# Mutating a minibinder against a Vibrio TonB C-terminal domain-containing protein

Target sequence: MKRYVVTFMALVSLGFPALSDDAETNPLARKIKKQLQSKVSGRFDGYHGYCDVMIEMEHKGSKARIKRVSGTGDKKVCQYVKSNLKLGKRFRYQFPEKYIRLHISTG

Starting binder: MSSEFEERKRHMLDFIEHLKEFLRAGKKEKLIAEFLDFMFIFPGPISDELFEKFEKELKSMSKEELKEFLDAFEEAVKKL

Backbone model:
Amino acid sequence: MKRYVVTFMALVSLGFPALSDDAETNPLARKIKKQLQSKVSGRFDGYHGYCDVMIEMEHKGSKARIKRVSGTGDKKVCQYVKSNLKLGKRFRYQFPEKYIRLHISTG
Amino acid sequence: MSSEFEERKRHMLDFIEHLKEFLRAGKKEKLIAEFLDFMFIFPGPISDELFEKFEKELKSMSKEELKEFLDAFEEAVKKL
Repeated sequence: MKRYVVTFMALVSLGFPALSDDAETNPLARKIKKQLQSKVSGRFDGYHGYCDVMIEMEHKGSKARIKRVSGTGDKKVCQYVKSNLKLGKRFRYQFPEKYIRLHISTG
Repeated sequence: MSSEFEERKRHMLDFIEHLKEFLRAGKKEKLIAEFLDFMFIFPGPISDELFEKFEKELKSMSKEELKEFLDAFEEAVKKL
């Protein structure tokens, strides 16, 4: 029985939702995006690409650490983005958001 | 004019072909790992319990079943 794969295919058949970016509504996401977008834009000057990123945060007290980073899009851009989001990097954090979605673009 | 939607669709089809390359090379474990990492983006974060269930099911699938799945996935994306 392939129930989980069939469920995934049903979701695909309904269409991909437009991936949102949390930076407009989440202060931590905005901080991370500002730093990332600056580095990516400098690295890929004149190159058109993007990476849609999901960051899983692990919270302990008033601090959050990057637990997992996933990305989809342009391979070069996503590899660079992931290299700049090192696991264990810590942030002071006002609100406990577990997941942060970012859209990082070049060009 | 090329749209951001069409660019994302193109990258998705490239990703599926990438998974098919792993399957043809006999790299089933790598294929599964890459697919599960993609699921974190779409449909989105899943619980550790669901992650294990997806992983277990994918590991139980034959090469032929995985090819049928990837072909269906590709066709669904083309219709978007």

All structures and outcomes here are computed predictions, with no experimental confirmation.

## F40K

What is F40K predicted to do to binding? Likely diminish it. In the starting design, binder Phe40 rests against target Met54, Glu56, Arg68, Ser70 and Tyr99. With lysine, no reliable complex emerges, perhaps because this design depends on the ring's broad contact.

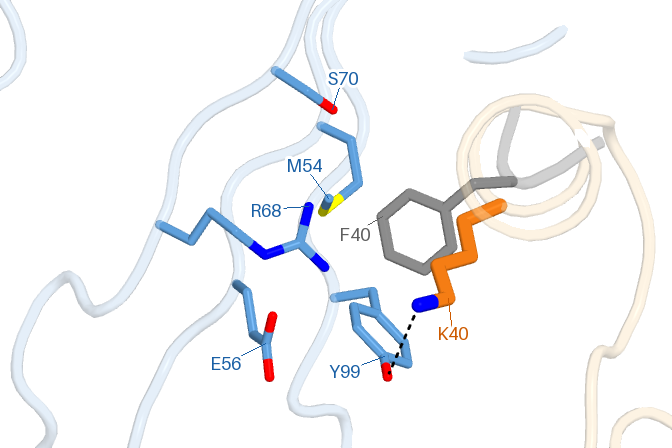
F40K, with the old side chain gray, the new one orange, and target Met54, Arg68 and Tyr99 blue. Each close-up shows one of several predicted models, with close polar atoms joined by dashes; a bond that most other predictions lack is treated as absent in the text.

## F35W/L50R/E57A

Is F35W/L50R/E57A a help, a hindrance or neither? A predicted hindrance. Binder Phe35 and Leu50 touch target Phe8 and Tyr4 respectively, while binder Glu57 hydrogen-bonds to the backbone of target Arg3, Tyr4 and Val5. Alanine cannot make those bonds, but the candidate's placement is uncertain and blame cannot be divided.

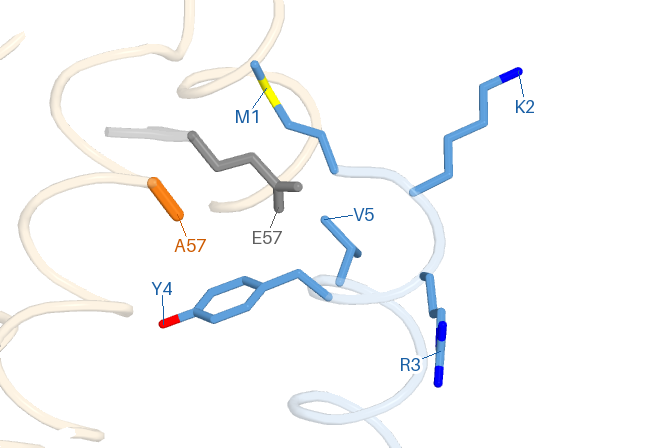
E57A beside target Arg3, Tyr4 and Val5.

## F40W/I41Y/F73V

What consequence does F40W/I41Y/F73V have? Predicted binding becomes much weaker. Binder Phe40 and Ile41 lie against the target's strands, and binder Phe73 against its helix. Larger rings may crowd the strands while valine covers less of the helix, though no dependable structure confirms this.

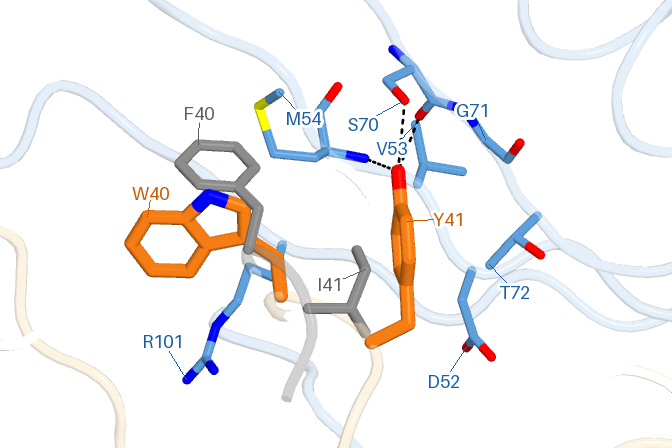
I41Y and F40W near target Met54, Ser70 and Thr72.

## E7H/I41M/L58F

Is E7H/I41M/L58F predicted to bind more weakly or more strongly than the current lead? Much more weakly, most likely. Binder Glu7 hydrogen-bonds to target His48, and binder Leu58 only grazes target Val5. Flexible methionine may fit the strands less well than branched isoleucine, but the new contacts are unresolved.

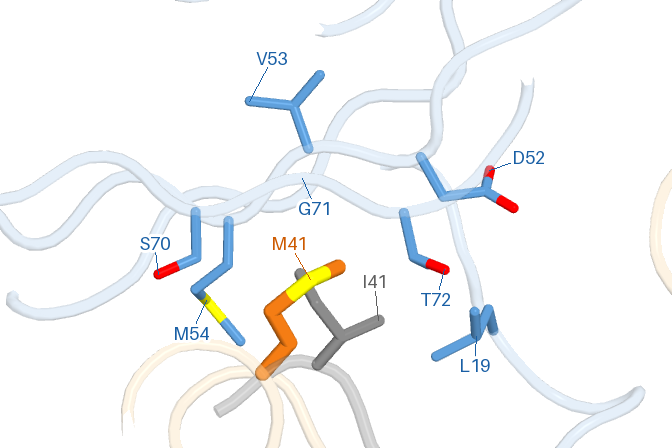
I41M among target Val53, Met54, Ser70 and Gly71.

## F38V/E57D/L58Y

Is modelled binding diminished or enhanced in F38V/E57D/L58Y? Greatly diminished, the prediction says, with no convincing bound arrangement. Binder Phe38 loses the ring that meets target Phe8, and binder Glu57 is shortened where it caps the target helix. Either could matter, as could the added tyrosine.

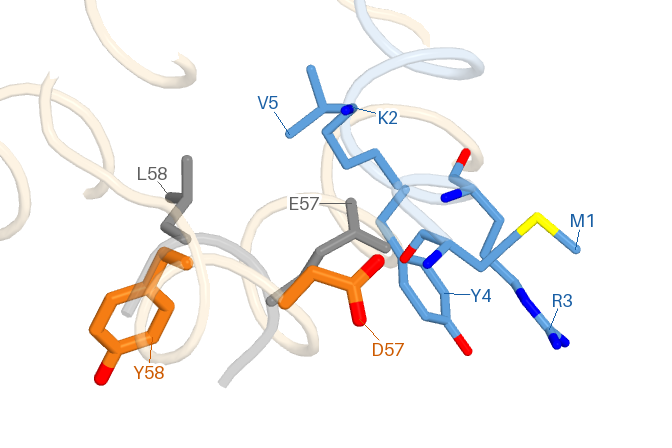
E57D and L58Y laid onto the earlier pose, beside target Arg3, Tyr4 and Val5.

## S3E/P43Y/L50F

What is S3E/P43Y/L50F expected to do to binding? Likely enhance it, and this candidate becomes the current lead. In binder helix 2, Pro43 touches target Phe8 and Leu11; tyrosine instead spans target Leu11, Phe16 and Pro17. Binder Phe50 keeps target Tyr4 and adds Thr7, while binder position 3 makes no lasting contact. Greater aromatic coverage plausibly helps, though no mutation is isolated here.

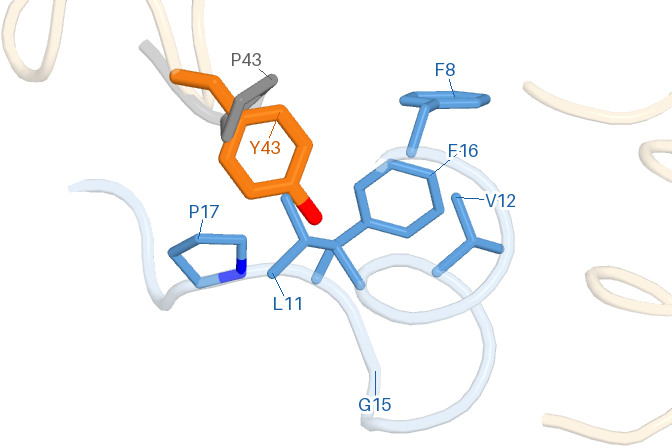
P43Y with target Phe8, Leu11, Phe16 and Pro17.

## E7M/H11L/E57F

What is the verdict on E7M/H11L/E57F? A large predicted hindrance, leaving the binder without a clear placement. Binder Glu7 touches target Tyr50, binder His11 hydrogen-bonds to it, and binder Glu57 caps the target helix. The nonpolar replacements cannot supply those side-chain hydrogen bonds.

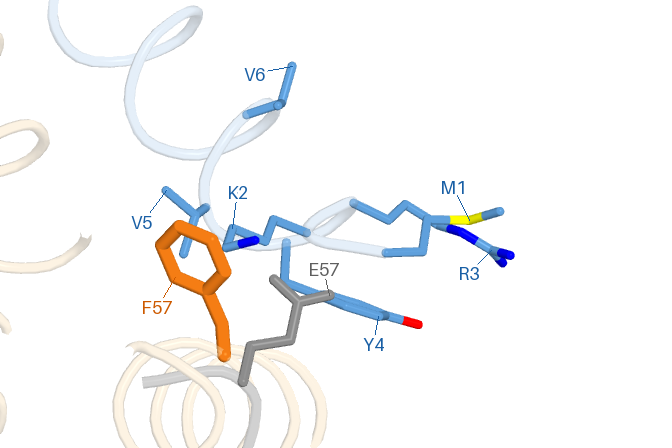
E57F laid onto the earlier pose, near target Arg3, Tyr4 and Val5.

## F50K/F54M/A72L

How does F50K/F54M/A72L affect binding? Modelled binding becomes much weaker. Binder Phe50 and Phe54, in helix 3, both meet target Tyr4, while binder Ala72 just brushes target Met9. Removing both rings may leave that tyrosine poorly covered, although the complex is too uncertain to tell.

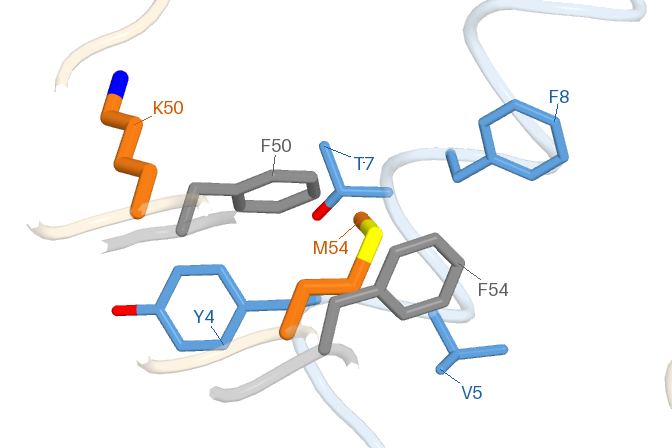
F54M and F50K beside target Tyr4, Val5, Thr7 and Phe8.

## M39F

Is M39F expected to bind more weakly or more strongly than the current lead? More strongly, the prediction says, so it is carried forward. Binder position 39, in helix 2, keeps target Phe8 and trades Phe16 for Leu11. Binder Ala72 and Ala76 also settle against target Met9 and Val12. A rigid ring seems to suit this nonpolar helix face.

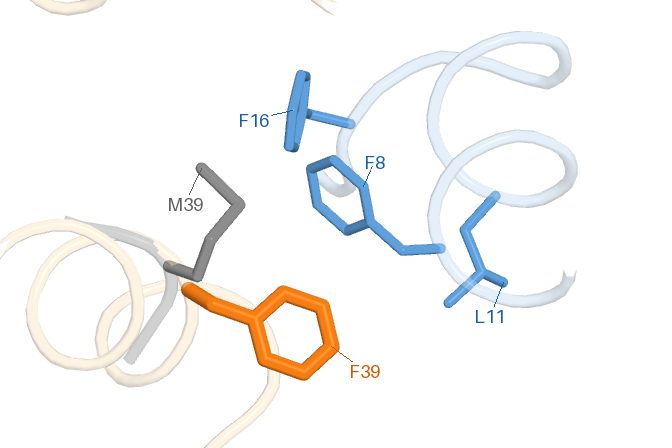
M39F with target Phe8, Leu11 and Phe16.

## F5H/E7M/A76I

Is predicted binding diminished or enhanced in F5H/E7M/A76I? Diminished, as modelled. Binder His5 gains target Phe16, and binder Ile76 spreads from target Val12 to Met9 and Ser13. However, hydrogen bonds disappear between binder position 7 and target His48, and between the binder Ile41 backbone and target Arg101. These losses may outweigh the extra packing.

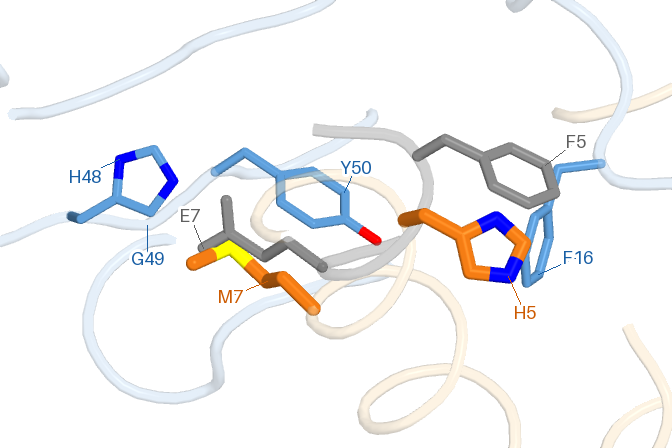
E7M and F5H near target Phe16, His48 and Tyr50.

## E57D

What is E57D predicted to do to binding? Likely diminish it sharply. Binder Asp57 retains the bonds to the target backbone, but contacts elsewhere with target Met9, Leu11 and Val12 are lost. The shorter side chain may keep its bonds only by shifting the target helix.

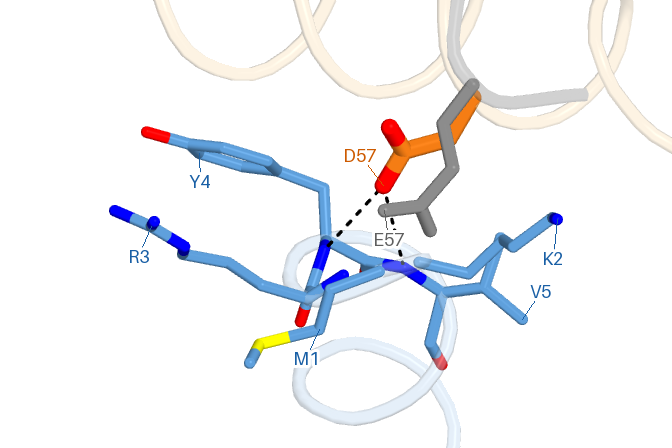
E57D by target Arg3, Tyr4 and Val5, with the old binder laid onto the new pose.

## F5H/F40K/F42E

Does F5H/F40K/F42E help, hinder or do neither? It is a large predicted help and becomes the current lead. Binder Glu42 gives up nonpolar packing but hydrogen-bonds to target Thr72, while binder His5, Arg8 and Lys9 gather around target Phe16. Binder Lys40 keeps target Met54, loses Tyr99 and gains a backbone hydrogen bond to target Arg101.

The gain comes despite like charges nearby (target Asp52 and Arg68) and the loss of binder Arg8's salt bridge. F40K and F5H both appear in earlier losing candidates, so context seems to matter.

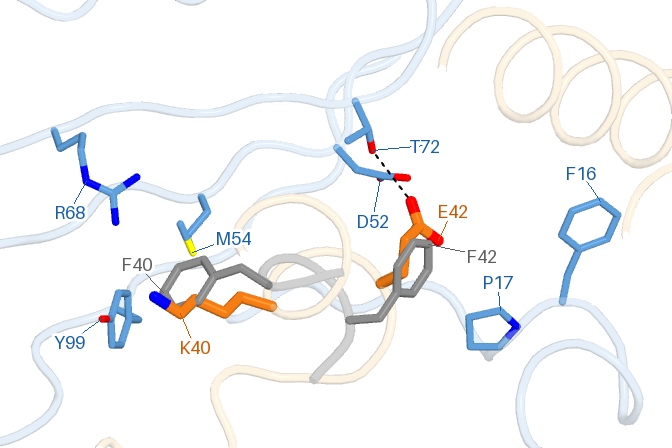
F40K and F42E among target Asp52, Met54, Arg68 and Thr72.

## H5F/I41V/K53E

What consequence does H5F/I41V/K53E have? Computed binding becomes much weaker. Binder positions 5 and 53 keep their partners, target Phe16 and Tyr4. Binder Val41 gains target Thr72 but loses Met54, Gly71 and the backbone bond to Arg101, making the smaller side chain a plausible suspect.

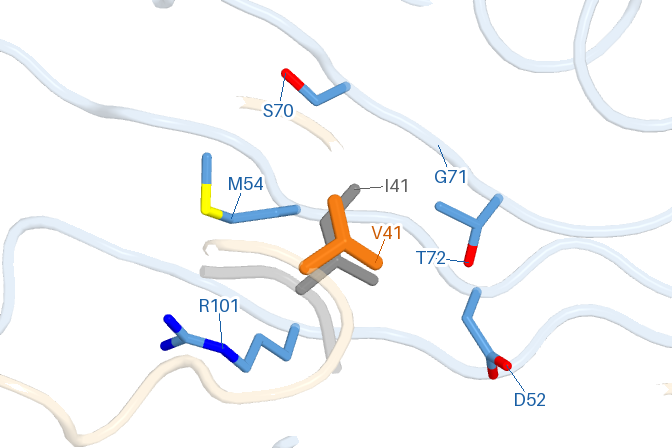
I41V with target Met54, Gly71, Thr72 and Arg101.

## H5Y/R8I/S60Y

Is H5Y/R8I/S60Y predicted to bind more weakly or more strongly than the current lead? Much more weakly, most likely. Binder Tyr5 still meets target Phe16, and binder Tyr60 finds no steady partner. Binder Ile8 preserves arginine's packing but not its hydrogen bond to the target Pro17 backbone, which may contribute.

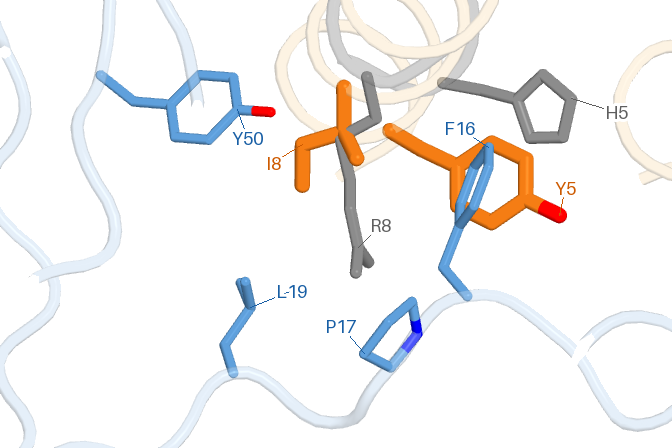
R8I and H5Y near target Phe16, Pro17 and Tyr50.

## R8K/F50D/F73S

Is computed binding diminished or enhanced in R8K/F50D/F73S? It is predicted to fall steeply, with no trustworthy complex. Small polar residues replace binder Phe50 and Phe73, probably uncovering target Tyr4, Phe8 and Val12. Lysine may also miss binder Arg8's bond to target Pro17.

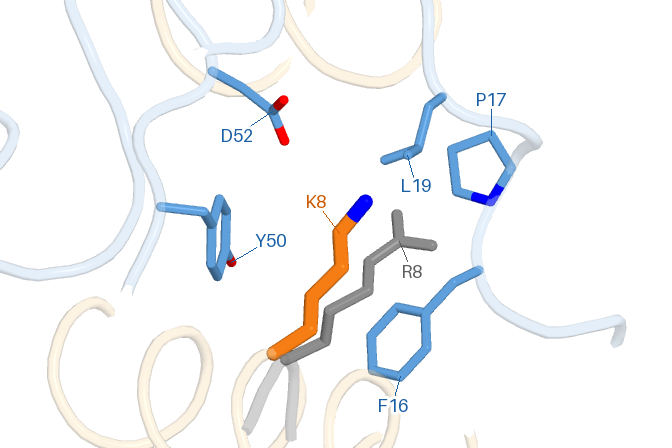
R8K beside target Phe16, Pro17, Tyr50 and Asp52.

## S60W

What is S60W expected to do to binding? Likely diminish it greatly. Neither side chain at this site in binder helix 3 steadily touches the target, so local contacts do not explain the result. Farther away, binder Ile41 loses its backbone bond to target Arg101.

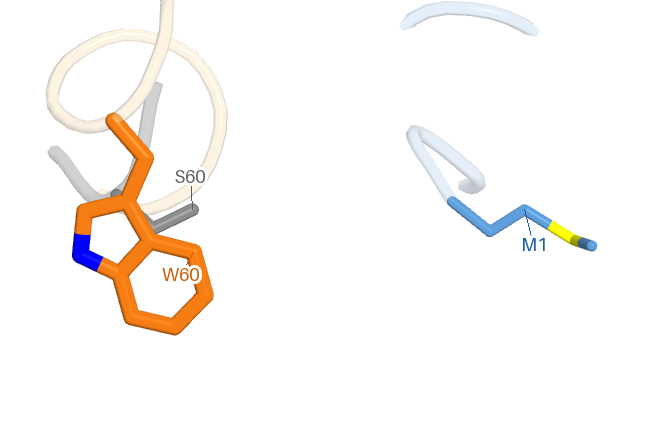
S60W with target Met1.

## E7M/K40M/E57D

What is the verdict on E7M/K40M/E57D? A predicted hindrance. Each binder site gives up a hydrogen bond: position 7 to target His48, position 40 to target Arg101, and position 57 to target Val5. The methionines add packing, apparently too little to compensate.

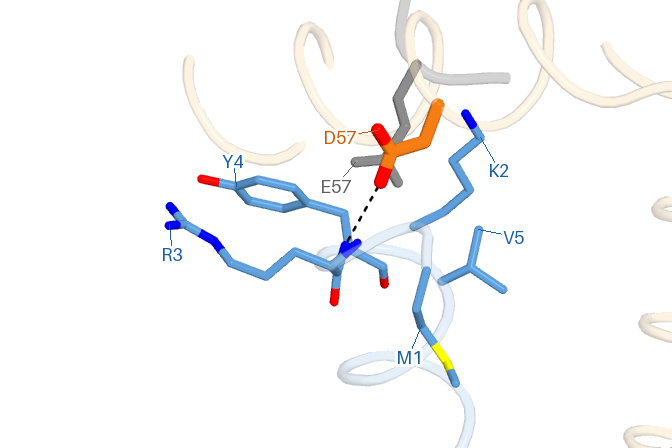
E57D beside target Arg3, Tyr4 and Val5.

## Y43P

How does Y43P affect binding? Predicted binding becomes much weaker, and the binder no longer docks reliably. Binder Tyr43 contacts target Phe8, Leu11 and Pro17 in the current lead. This lone reversal isolates the tyrosine's value here, which probably reflects its reach or proline's strain on a helix.

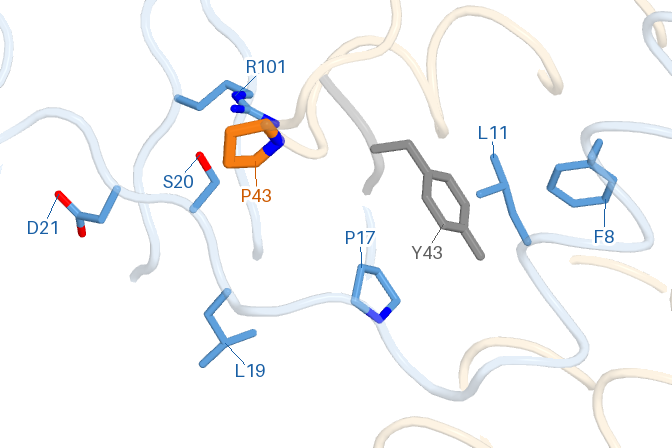
Y43P laid onto the earlier pose, near target Phe8, Leu11 and Pro17.

## S3E/F5H/M39F/F40K/F42E/P43Y/L50F

The best design overall carries these mutations and is predicted to bind far better than the start, with a confidently modelled interface.

Final sequence: MSEEHEERKRHMLDFIEHLKEFLRAGKKEKLIAEFLDFFKIEYGPISDEFFEKFEKELKSMSKEELKEFLDAFEEAVKKL

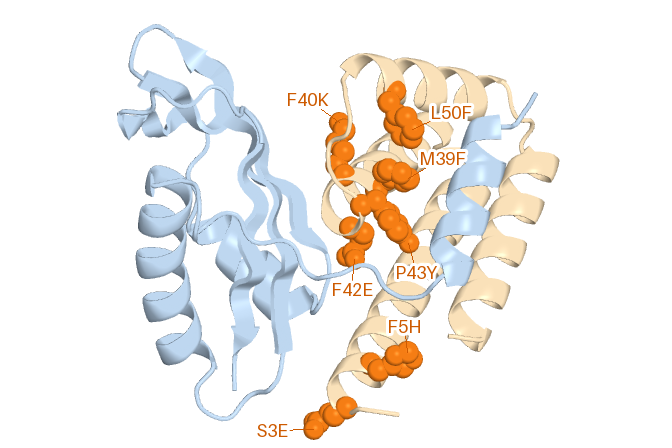
The final complex, with the target pale blue, the binder pale orange and mutated side chains as orange spheres.

## What this target wants from a binder

Along the target helix from Tyr4 to Val12, the predictions favor aromatic side chains. Binder Phe39 and Tyr43 have direct support, while the evidence for binder Phe50, Phe54 and Phe73 comes from combined mutations. At the start of that helix, binder position 57 does best with glutamate's full length.

Around the target's strands and loops, the predictions favor binder Ile41 for packing and binder Glu7 and Arg8 for hydrogen bonds, although none is tested alone. Binder His5, Lys40 and Glu42 are favored as a set.

The predictions argue against stripping rings from the helix-facing surface, trading hydrogen bonds for nonpolar contact, replacing binder Ile41, or adding bulk at binder Ser60, even though that residue has no steady target contact.